Reviewing a minibinder against UPF0102 protein FHR99_001325

The starting design is a 72-residue minibinder that sets its four strands and their loops against the gammaproteobacterial UPF0102 protein FHR99_001325. All structures and binding effects described here are computed, and none has been measured.

Target sequence: MRRKATAANRTQFGNFVEEQTCRWLTQQGVHILERNFRCRSGEIDIIGRHRGFLVFIEVRFRRSNRYGGAAASVDARKQLKLAKAAQFFLLRHRALQNAACRFDVIAVSGKNVQPGSDQLEFDWHRAAFSLDDISHAF

Starting design: SNEFIPYFFNINGRSFIAFVKRLGPDRLRVIELLVDDEAGEDDDFEDYVVVSSFDADMTFEELLERVREAAQ

Folding the sequences together gives this model.
């Protein structure tokens, strides 16, 4: 059986991808509020503000950008966990409780290594799902 | 720090990730080489598996040759 990368190396790769994604989002006009928000019901990779929205952002690393739509297709269980974590975040941040909210997915893929080139590509799926989609599923 | 950077290769339709540290001009410390698990249908880092665990210094051309060998 093939072995996975060590836990330490998987963590370091995830940190690299998230850090580069935050830098890219900042260049795109997102103000980062919090990273790696965790609660009992789930976690959120990045929380920010963009164009008047409070945005809860899922970062997904992908083999190929050809599957951008598939990457934005976060399964219902994951959507529920993200929604629950977002609700806990809002409970802890009274000033943001009336903010218009949005759930985004960033599909991230590697670019073939070349000297002096960017290492990652980003595919931003704004409003990839909504709380209405999740609540109707239960 | 113990930070590495990923180098990405796409060879023979297979996606590889090498975790490397740059040691100097044309010198890399290669930590791990991973390949996309062909059985997985999800495009996720969790689908990558270790091909080799190096702990060796090499040039970029030497790394590329090892990736090409792994892609055969």
């Amino acid at each position: 059986m093939r072995r996975k990368a060590t836990a330490a190396n998987r963590t370091q790769f995830g940190n690299f991808v998230e850090e580069q994604t935050c830098r890219w989002l900042t260049q795109q006009g997102v103000h980062i509020l919090e990273r790696n928000f965790r609660c009992r019901s789930g976690e959120i990779d990045i929380i920010g503000r963009h164009r008047g929205f409070l945005v809860f952002i899922e970062v997904r690393f992908r083999r190929s950008n050809r599957y951008g739509g598939a990457a934005a297709s976060v399964d219902a269980r994951k959507q529920l966990k993200l929604a629950k974590a977002a609700q806990f975040f809002l409970l802890r941040h009274r000033a943001l409780q009336n903010a218009a909210c949005r759930f985004d997915v960033i599909a991230v893929s590697g670019k073939n290594v070349q000297p002096g080139s960017d290492q990652l590509e980003f595919d931003w799926h704004r409003a990839a799902f909504s709380l209405d989609d999740i609540s109707h599923a239960f | 720090s113990n930070e590495f950077i990923p180098y990405f290769f796409n060879i023979n339709g297979r996606s590889f990730i090498a975790f490397v540290k740059r040691l100097g001009p044309d010198r890399l410390r290669v930590i791990e080489l991973l390949v996309d698990d062909e059985a997985g249908e999800d495009d996720d880092f969790e689908d990558y598996v270790v091909v080799s665990s190096f702990d060796a210094d090499m040039t970029f051309e030497e790394l590329l040759e090892r990736v090409r060998e792994a892609a055969q």

Binder Pro6, Phe8, Ile17, Phe19, Phe45 and Tyr48 cover an aromatic patch formed by target Phe13, Phe16 and Phe61. Nearby, binder Asp36 and Asp43 pair with target Arg63, and binder Glu46 with target Arg10. The binder's first and fourth strands also make backbone hydrogen bonds to target Val113 and Arg3, respectively. This design is the current lead until another comes out ahead. Every mutation is in the binder, and each new design is built on and compared with the current lead.

E38Q+Y48L is predicted to diminish binding. On the fourth strand, Tyr48 rests against target Phe61, whereas leucine lies against target Arg63, which the new loop residue Gln38 only grazes. Binder Glu46 also loses its salt bridge to target Arg10. Removing a ring from the aromatic patch may be part of the cost.

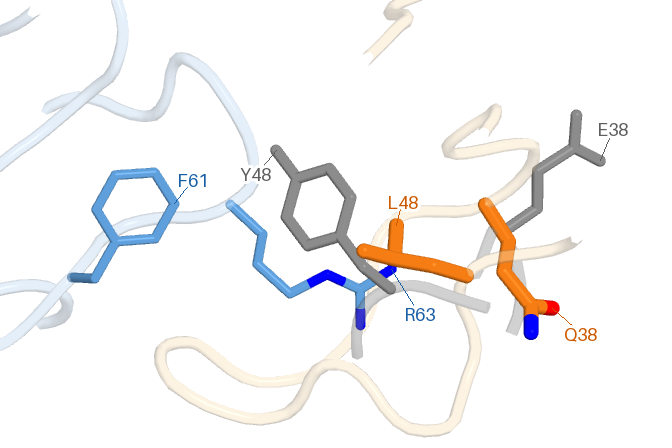
Y48L+E38Q beside target Phe61 and Arg63, with old side chains gray, new ones orange and target residues blue. The close-ups each come from a single predicted structure, whose polar contacts are dashed; the description keeps to bonds found in a majority of the models.

F19M+I31E comes out ahead in the prediction and becomes the current lead. Met19, on the second strand, keeps the phenylalanine's contacts with target Asn9 and Phe13, while third-strand position 31 hardly reaches target Asn9 before or after. Binder Ile5 gains contact with target Phe16. Flexible methionine may let the sheet settle more closely, but neither mutation can be credited alone.

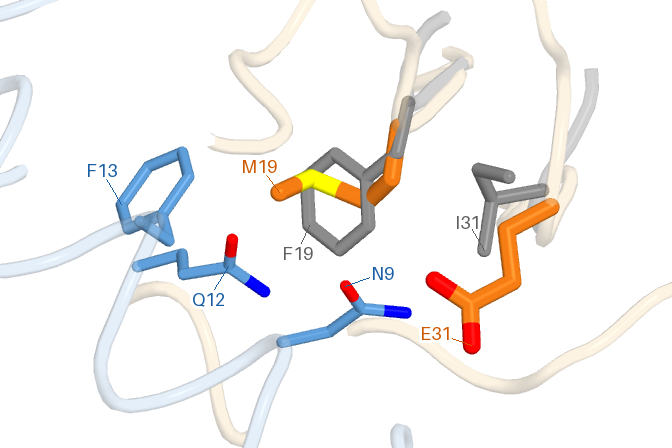
F19M+I31E with target Asn9, Gln12 and Phe13.

E3A+F8E is far less likely to bind, by the model. First-strand Phe8 normally nestles among target Phe13, Phe61, Gly110, Gln119 and Leu120. Glutamate gives up those contacts and the backbone bond to target Val113, hydrogen-bonding to target Ser64 as the binder shifts. A charge probably suits this greasy pocket poorly. Loop residue Glu3 has only a faint contact with target Gln12 to lose.

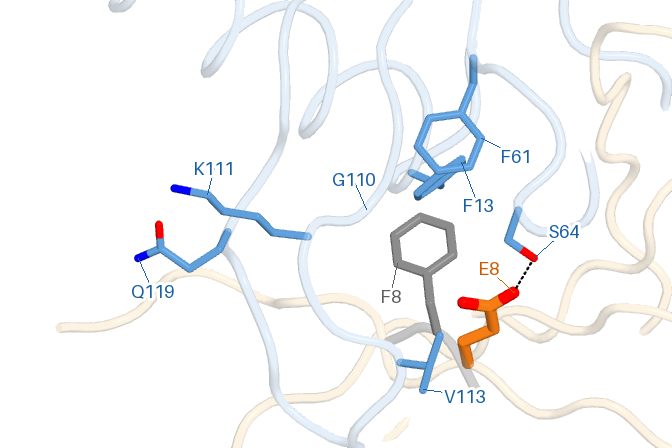
F8E with target residues including Phe13, Phe61, Ser64 and Val113.

Y7K+N10D is predicted to boost binding, and both first-strand mutations join the current lead. Where Tyr7 lies against target Val113 and Gln119, Lys7 meets target Gly116 and forms a salt bridge with target Asp118. Position 10 loses its backbone hydrogen bond to target Asn112. The strand now pairs differently with the target loop: the backbone of binder Phe8 leaves target Val113 for Gly116 and Ser117. The charge pair and new backbone pairing plausibly explain the gain, though the two mutations are not tested separately.

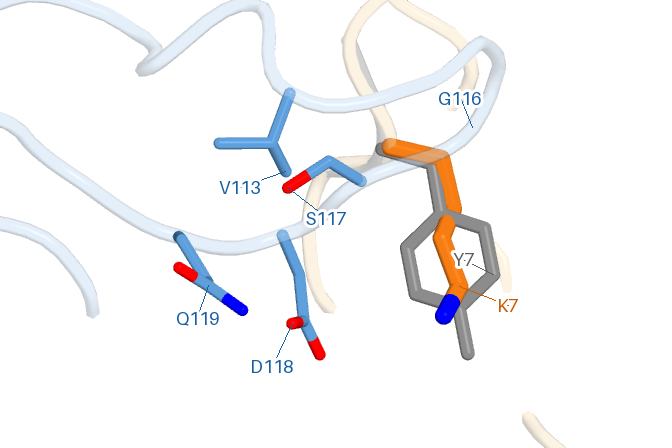
Y7K with target Val113, Gly116, Ser117, Asp118 and Gln119.

F8Y+D43E falls far behind in the prediction. Tyr8 keeps the phenylalanine's partners, so its contacts show no obvious fault, although burying a hydroxyl could be costly. In the binder's acidic loop, Asp43 lies against target Arg62, Arg63 and Arg66, forming a salt bridge with the last. The longer Glu43 trades all this for backbone bonding to target Arg63. Binder Lys7 also loses its salt bridge.

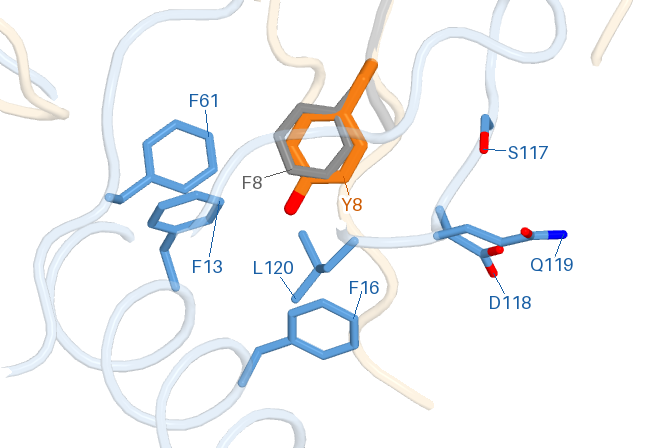
F8Y with target residues including Phe13, Phe61 and Leu120.

With I5T+E32R, predicted binding drops sharply. Third-strand Glu32 pairs with target Arg3 and hydrogen-bonds to target Asn9 and the backbone of target Thr6. Arginine merely rests against that asparagine, probably because a positive side chain cannot replace a carboxylate here. On the first strand, Thr5 keeps target Phe16 but loses target Asp118.

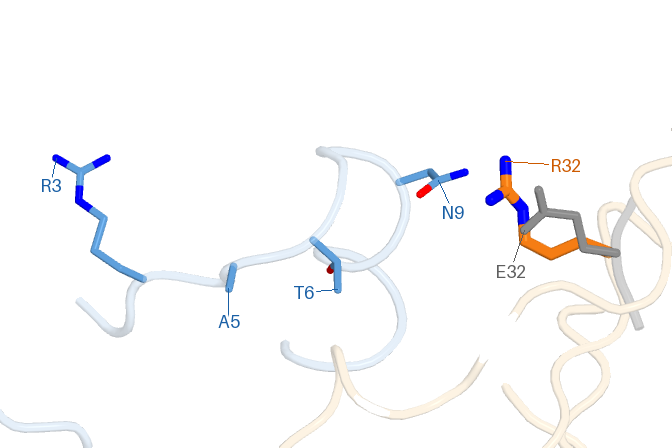
E32R with target Arg3, Ala5, Thr6 and Asn9.

F9Y+D43G is also much less likely to bind, by the model. First-strand Tyr9 lies on target Pro115 and Gly116 just as phenylalanine does. Gly43, however, loses the salt bridge to target Arg66 and only skims that region. The missing charge and a looser loop are the likelier causes, despite a new pairing of binder Asp47 with target Arg63.

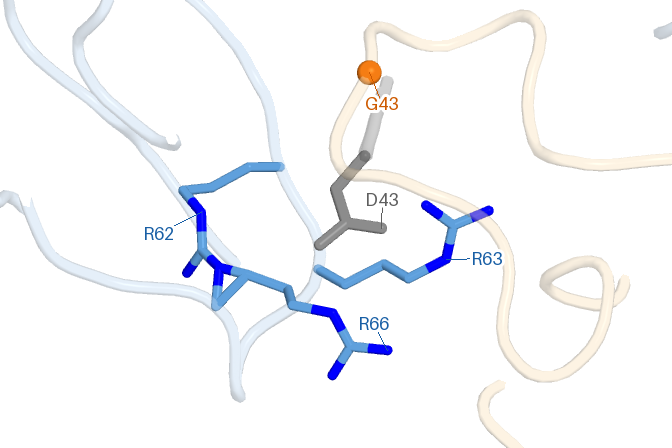
D43G with target Arg62, Arg63 and Arg66.

F4M+L34R comes out behind in the prediction. Loop residue Met4 still touches target Gln12 but lacks the backbone hydrogen bond that Phe4 makes to it. On the third strand, Arg34 gives up leucine's contact with target Ala5. Binder Glu32 and Val50 lose their bonds to target Arg3, which suggests that added positive charge may disturb this basic stretch.

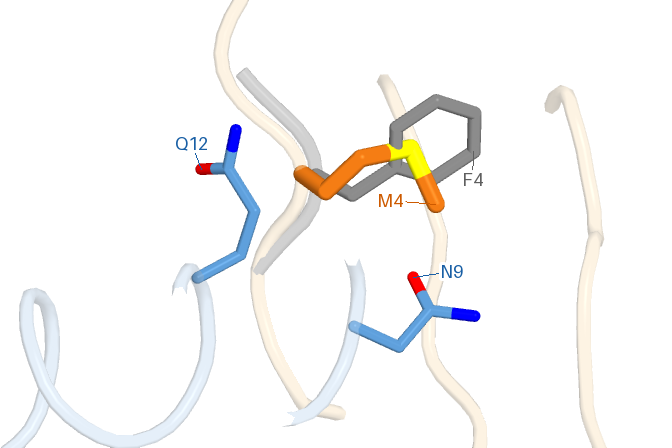
F4M with target Asn9 and Gln12.

P6Y+E32S is predicted to diminish binding greatly. First-strand Tyr6 retains proline's contacts with target Phe13 and Phe16 and adds a hydrogen bond to the former's backbone. Ser32, short and neutral, loses the glutamate's bonds to target Arg3, Thr6 and Asn9. As with arginine at this position, losing that network is a plausible cause.

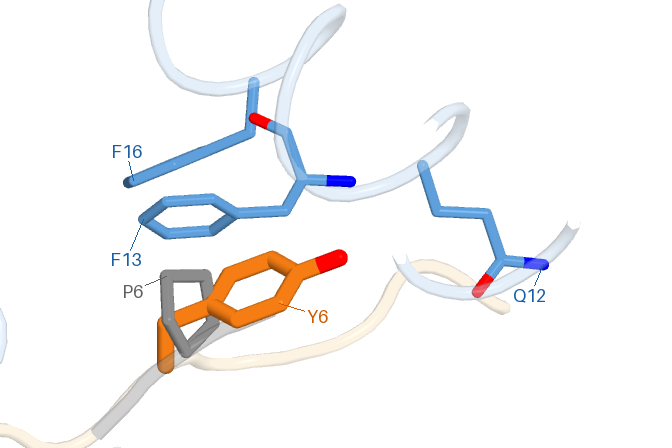
P6Y with target Gln12, Phe13 and Phe16.

The model finds F4Y+D44N less likely to bind. Tyr4 keeps the backbone hydrogen bond to target Gln12 but no longer packs against it, and loop position 44 scarcely meets target Phe61 in either form. Elsewhere, binder Phe8 bonds to target Val113 again and binder Lys7 loses its salt bridge. The small local changes do not explain this rearrangement.

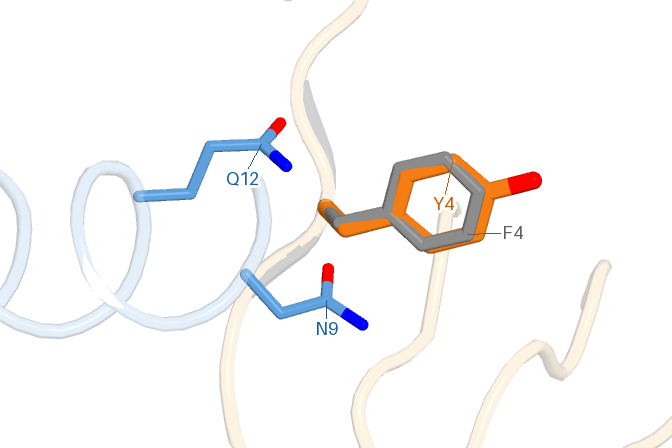
F4Y with target Asn9 and Gln12.

I5F+V49L lowers predicted binding. Phe5 touches target Phe16 and Asp118, as isoleucine does, while fourth-strand Leu49 extends valine's contact with target Arg2 to Arg3 and Lys4. Binder Phe4 loses its hydrogen bond and binder Lys7 its salt bridge, so the extra bulk may come at the expense of polar contacts.

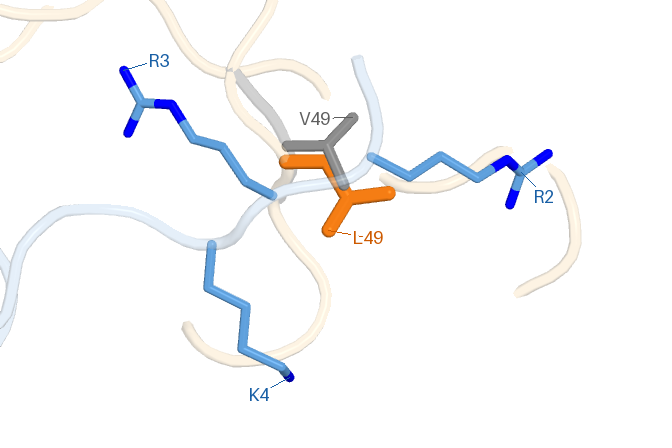
V49L with target Arg2, Arg3 and Lys4.

S15E+F45V lands far behind the current lead in the prediction. On the second strand, Ser15 hardly touches the target, whereas Glu15 hydrogen-bonds to target Ser64. In the loop, Val45 keeps target Arg10 and Phe13 but loses the ring's contact with target Ala5. Valine may underfill this site, though the contacts alone do not account for so large a drop.

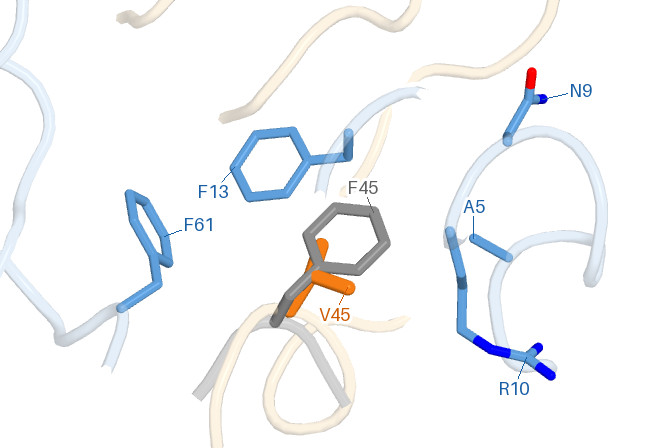
F45V with target Ala5, Asn9, Arg10, Phe13 and Phe61.

F8L+Y48N makes binding far less likely, by the model. Leu8 preserves the backbone bonds to target Gly116 and Ser117 but loses the pocket lined by target Phe13, Phe61, Gly110 and Leu120. Asn48 lets go of target Phe61 too. Backbone pairing apparently cannot make up for the loss of both rings.

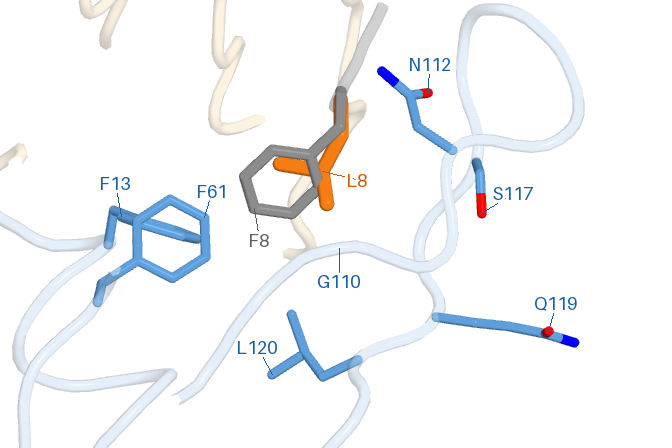
F8L with target residues including Phe13, Phe61, Ser117 and Leu120.

F45M+S53N is predicted to diminish binding. Met45 finds no lasting partner where phenylalanine spans target Ala5, Arg10 and Phe13, and fourth-strand Asn53 loses serine's hydrogen bond to target Arg3. Either loss could matter, but a flexible hydrophobic chain seems a poor substitute for the flat ring.

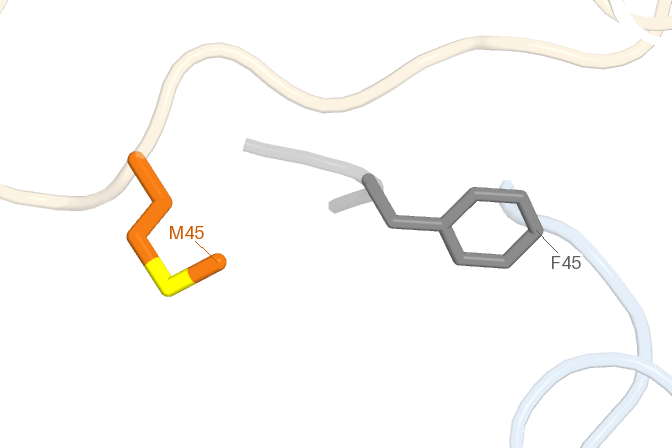
F45M, with the old binder laid onto the new pose and no target residue near enough to draw.

D47S+Y48H comes out far behind in the prediction. Loop residue Asp47 only brushes target Lys4, and serine makes no stable contact. His48 still meets target Phe61, yet the binder shifts, bringing its Asp44 near the like charge of target Glu58. A smaller, more polar ring may anchor less well, and the lost negative charge may also contribute.

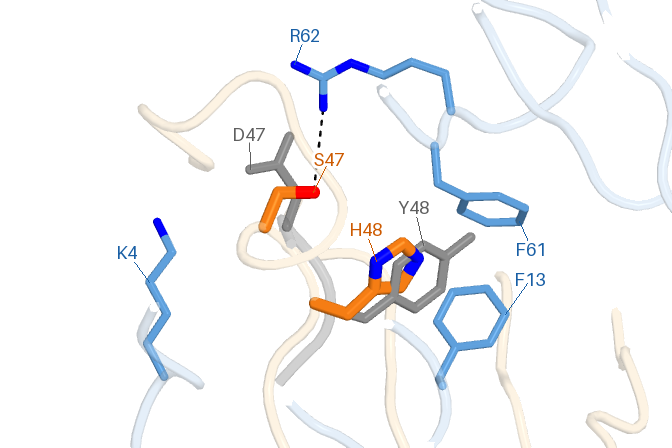
Y48H+D47S with target Lys4, Phe13, Phe61 and Arg62, the old binder laid onto the new pose.

For K7E+F45N, the model predicts a large loss of binding. Glu7 hydrogen-bonds to the backbone of target Gly116 but cannot replace lysine's salt bridge to target Asp118. Polar Asn45 leaves target Ala5, Arg10 and Phe13. The binder moves and its Phe8 loses backbone pairing with the target loop, plausibly because separate anchors fail together.

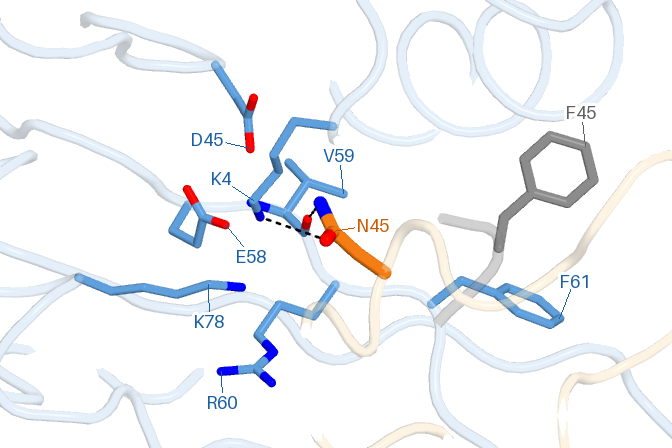
F45N with target residues including Arg60 and Phe61, the old binder laid onto the new pose.

D43W+V50E is less likely to bind, by the model. Trp43 still lies along target Arg62, Arg63 and Arg66 and gains a backbone bond to the first, but forfeits the salt bridge. Fourth-strand Glu50 keeps valine's contacts with target Arg3 and adds a salt bridge, while binder Glu32 and Ser53 lose their bonds to that arginine. The new acid may simply compete for a partner already engaged.

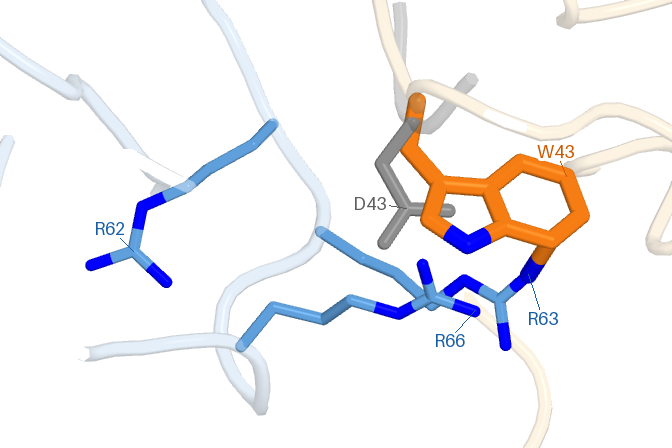
D43W with target Arg62, Arg63 and Arg66.

E31M+F45W falls far behind in the prediction. Glu31 has little target contact to lose, while Phe45 fits against target Ala5, Arg10 and Phe13. Tryptophan may be too large for that site, but the model cannot place this binder reliably, so there are no new contacts to interpret.

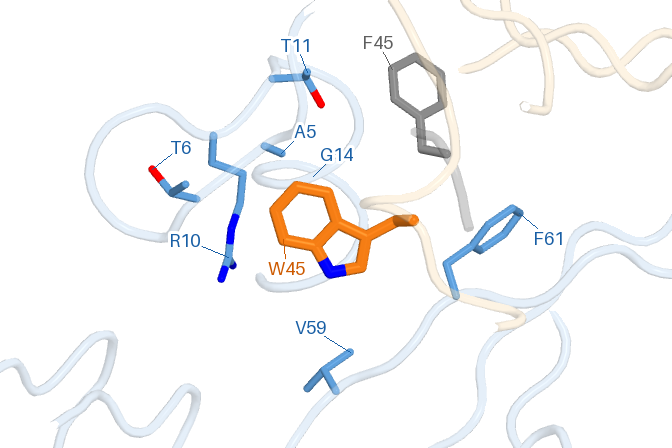
F45W with target residues including Ala5, Arg10 and Phe61.

The best design overall carries Y7K+N10D+F19M+I31E. By the model, it is far more likely to bind than the starting design, and its interface is predicted with confidence.

Final design: SNEFIPKFFDINGRSFIAMVKRLGPDRLRVEELLVDDEAGEDDDFEDYVVVSSFDADMTFEELLERVREAAQ

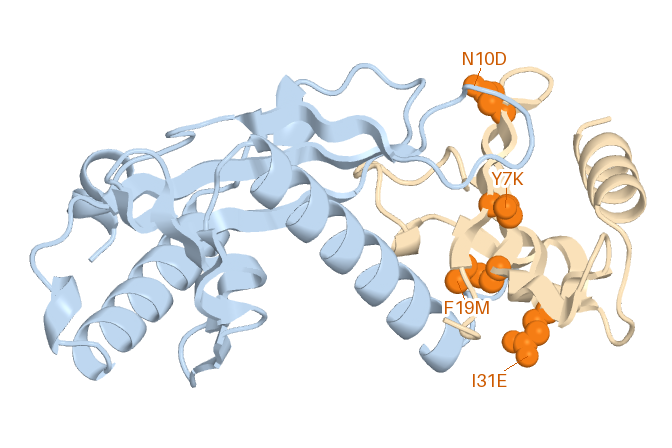
The final complex, with the target pale blue, the binder pale orange and side chains that differ from the start as orange spheres.

The predictions favor a binder that covers target Phe13, Phe16 and Phe61 with closely fitting hydrophobic side chains: phenylalanine at 8 and 45 and tyrosine at 48, supported by binder Ile5, Pro6, Ile17 and Met19. Every design replacing one of those rings comes out behind, even with a similar residue, although each also carries a second mutation.

Around that core, they favor a positive side chain at binder position 7 for target Asp118, with the first strand paired to the backbone of target Gly116 and Ser117. The target's arginines call for acids: binder Glu32, Asp36, Asp43 and Glu46 meet target Arg3, Arg63, Arg66 and Arg10, respectively. The predictions argue against polar groups at position 8, positive charge facing the target's basic N-terminus, and extra bulk or salt bridges that displace bonds already in place.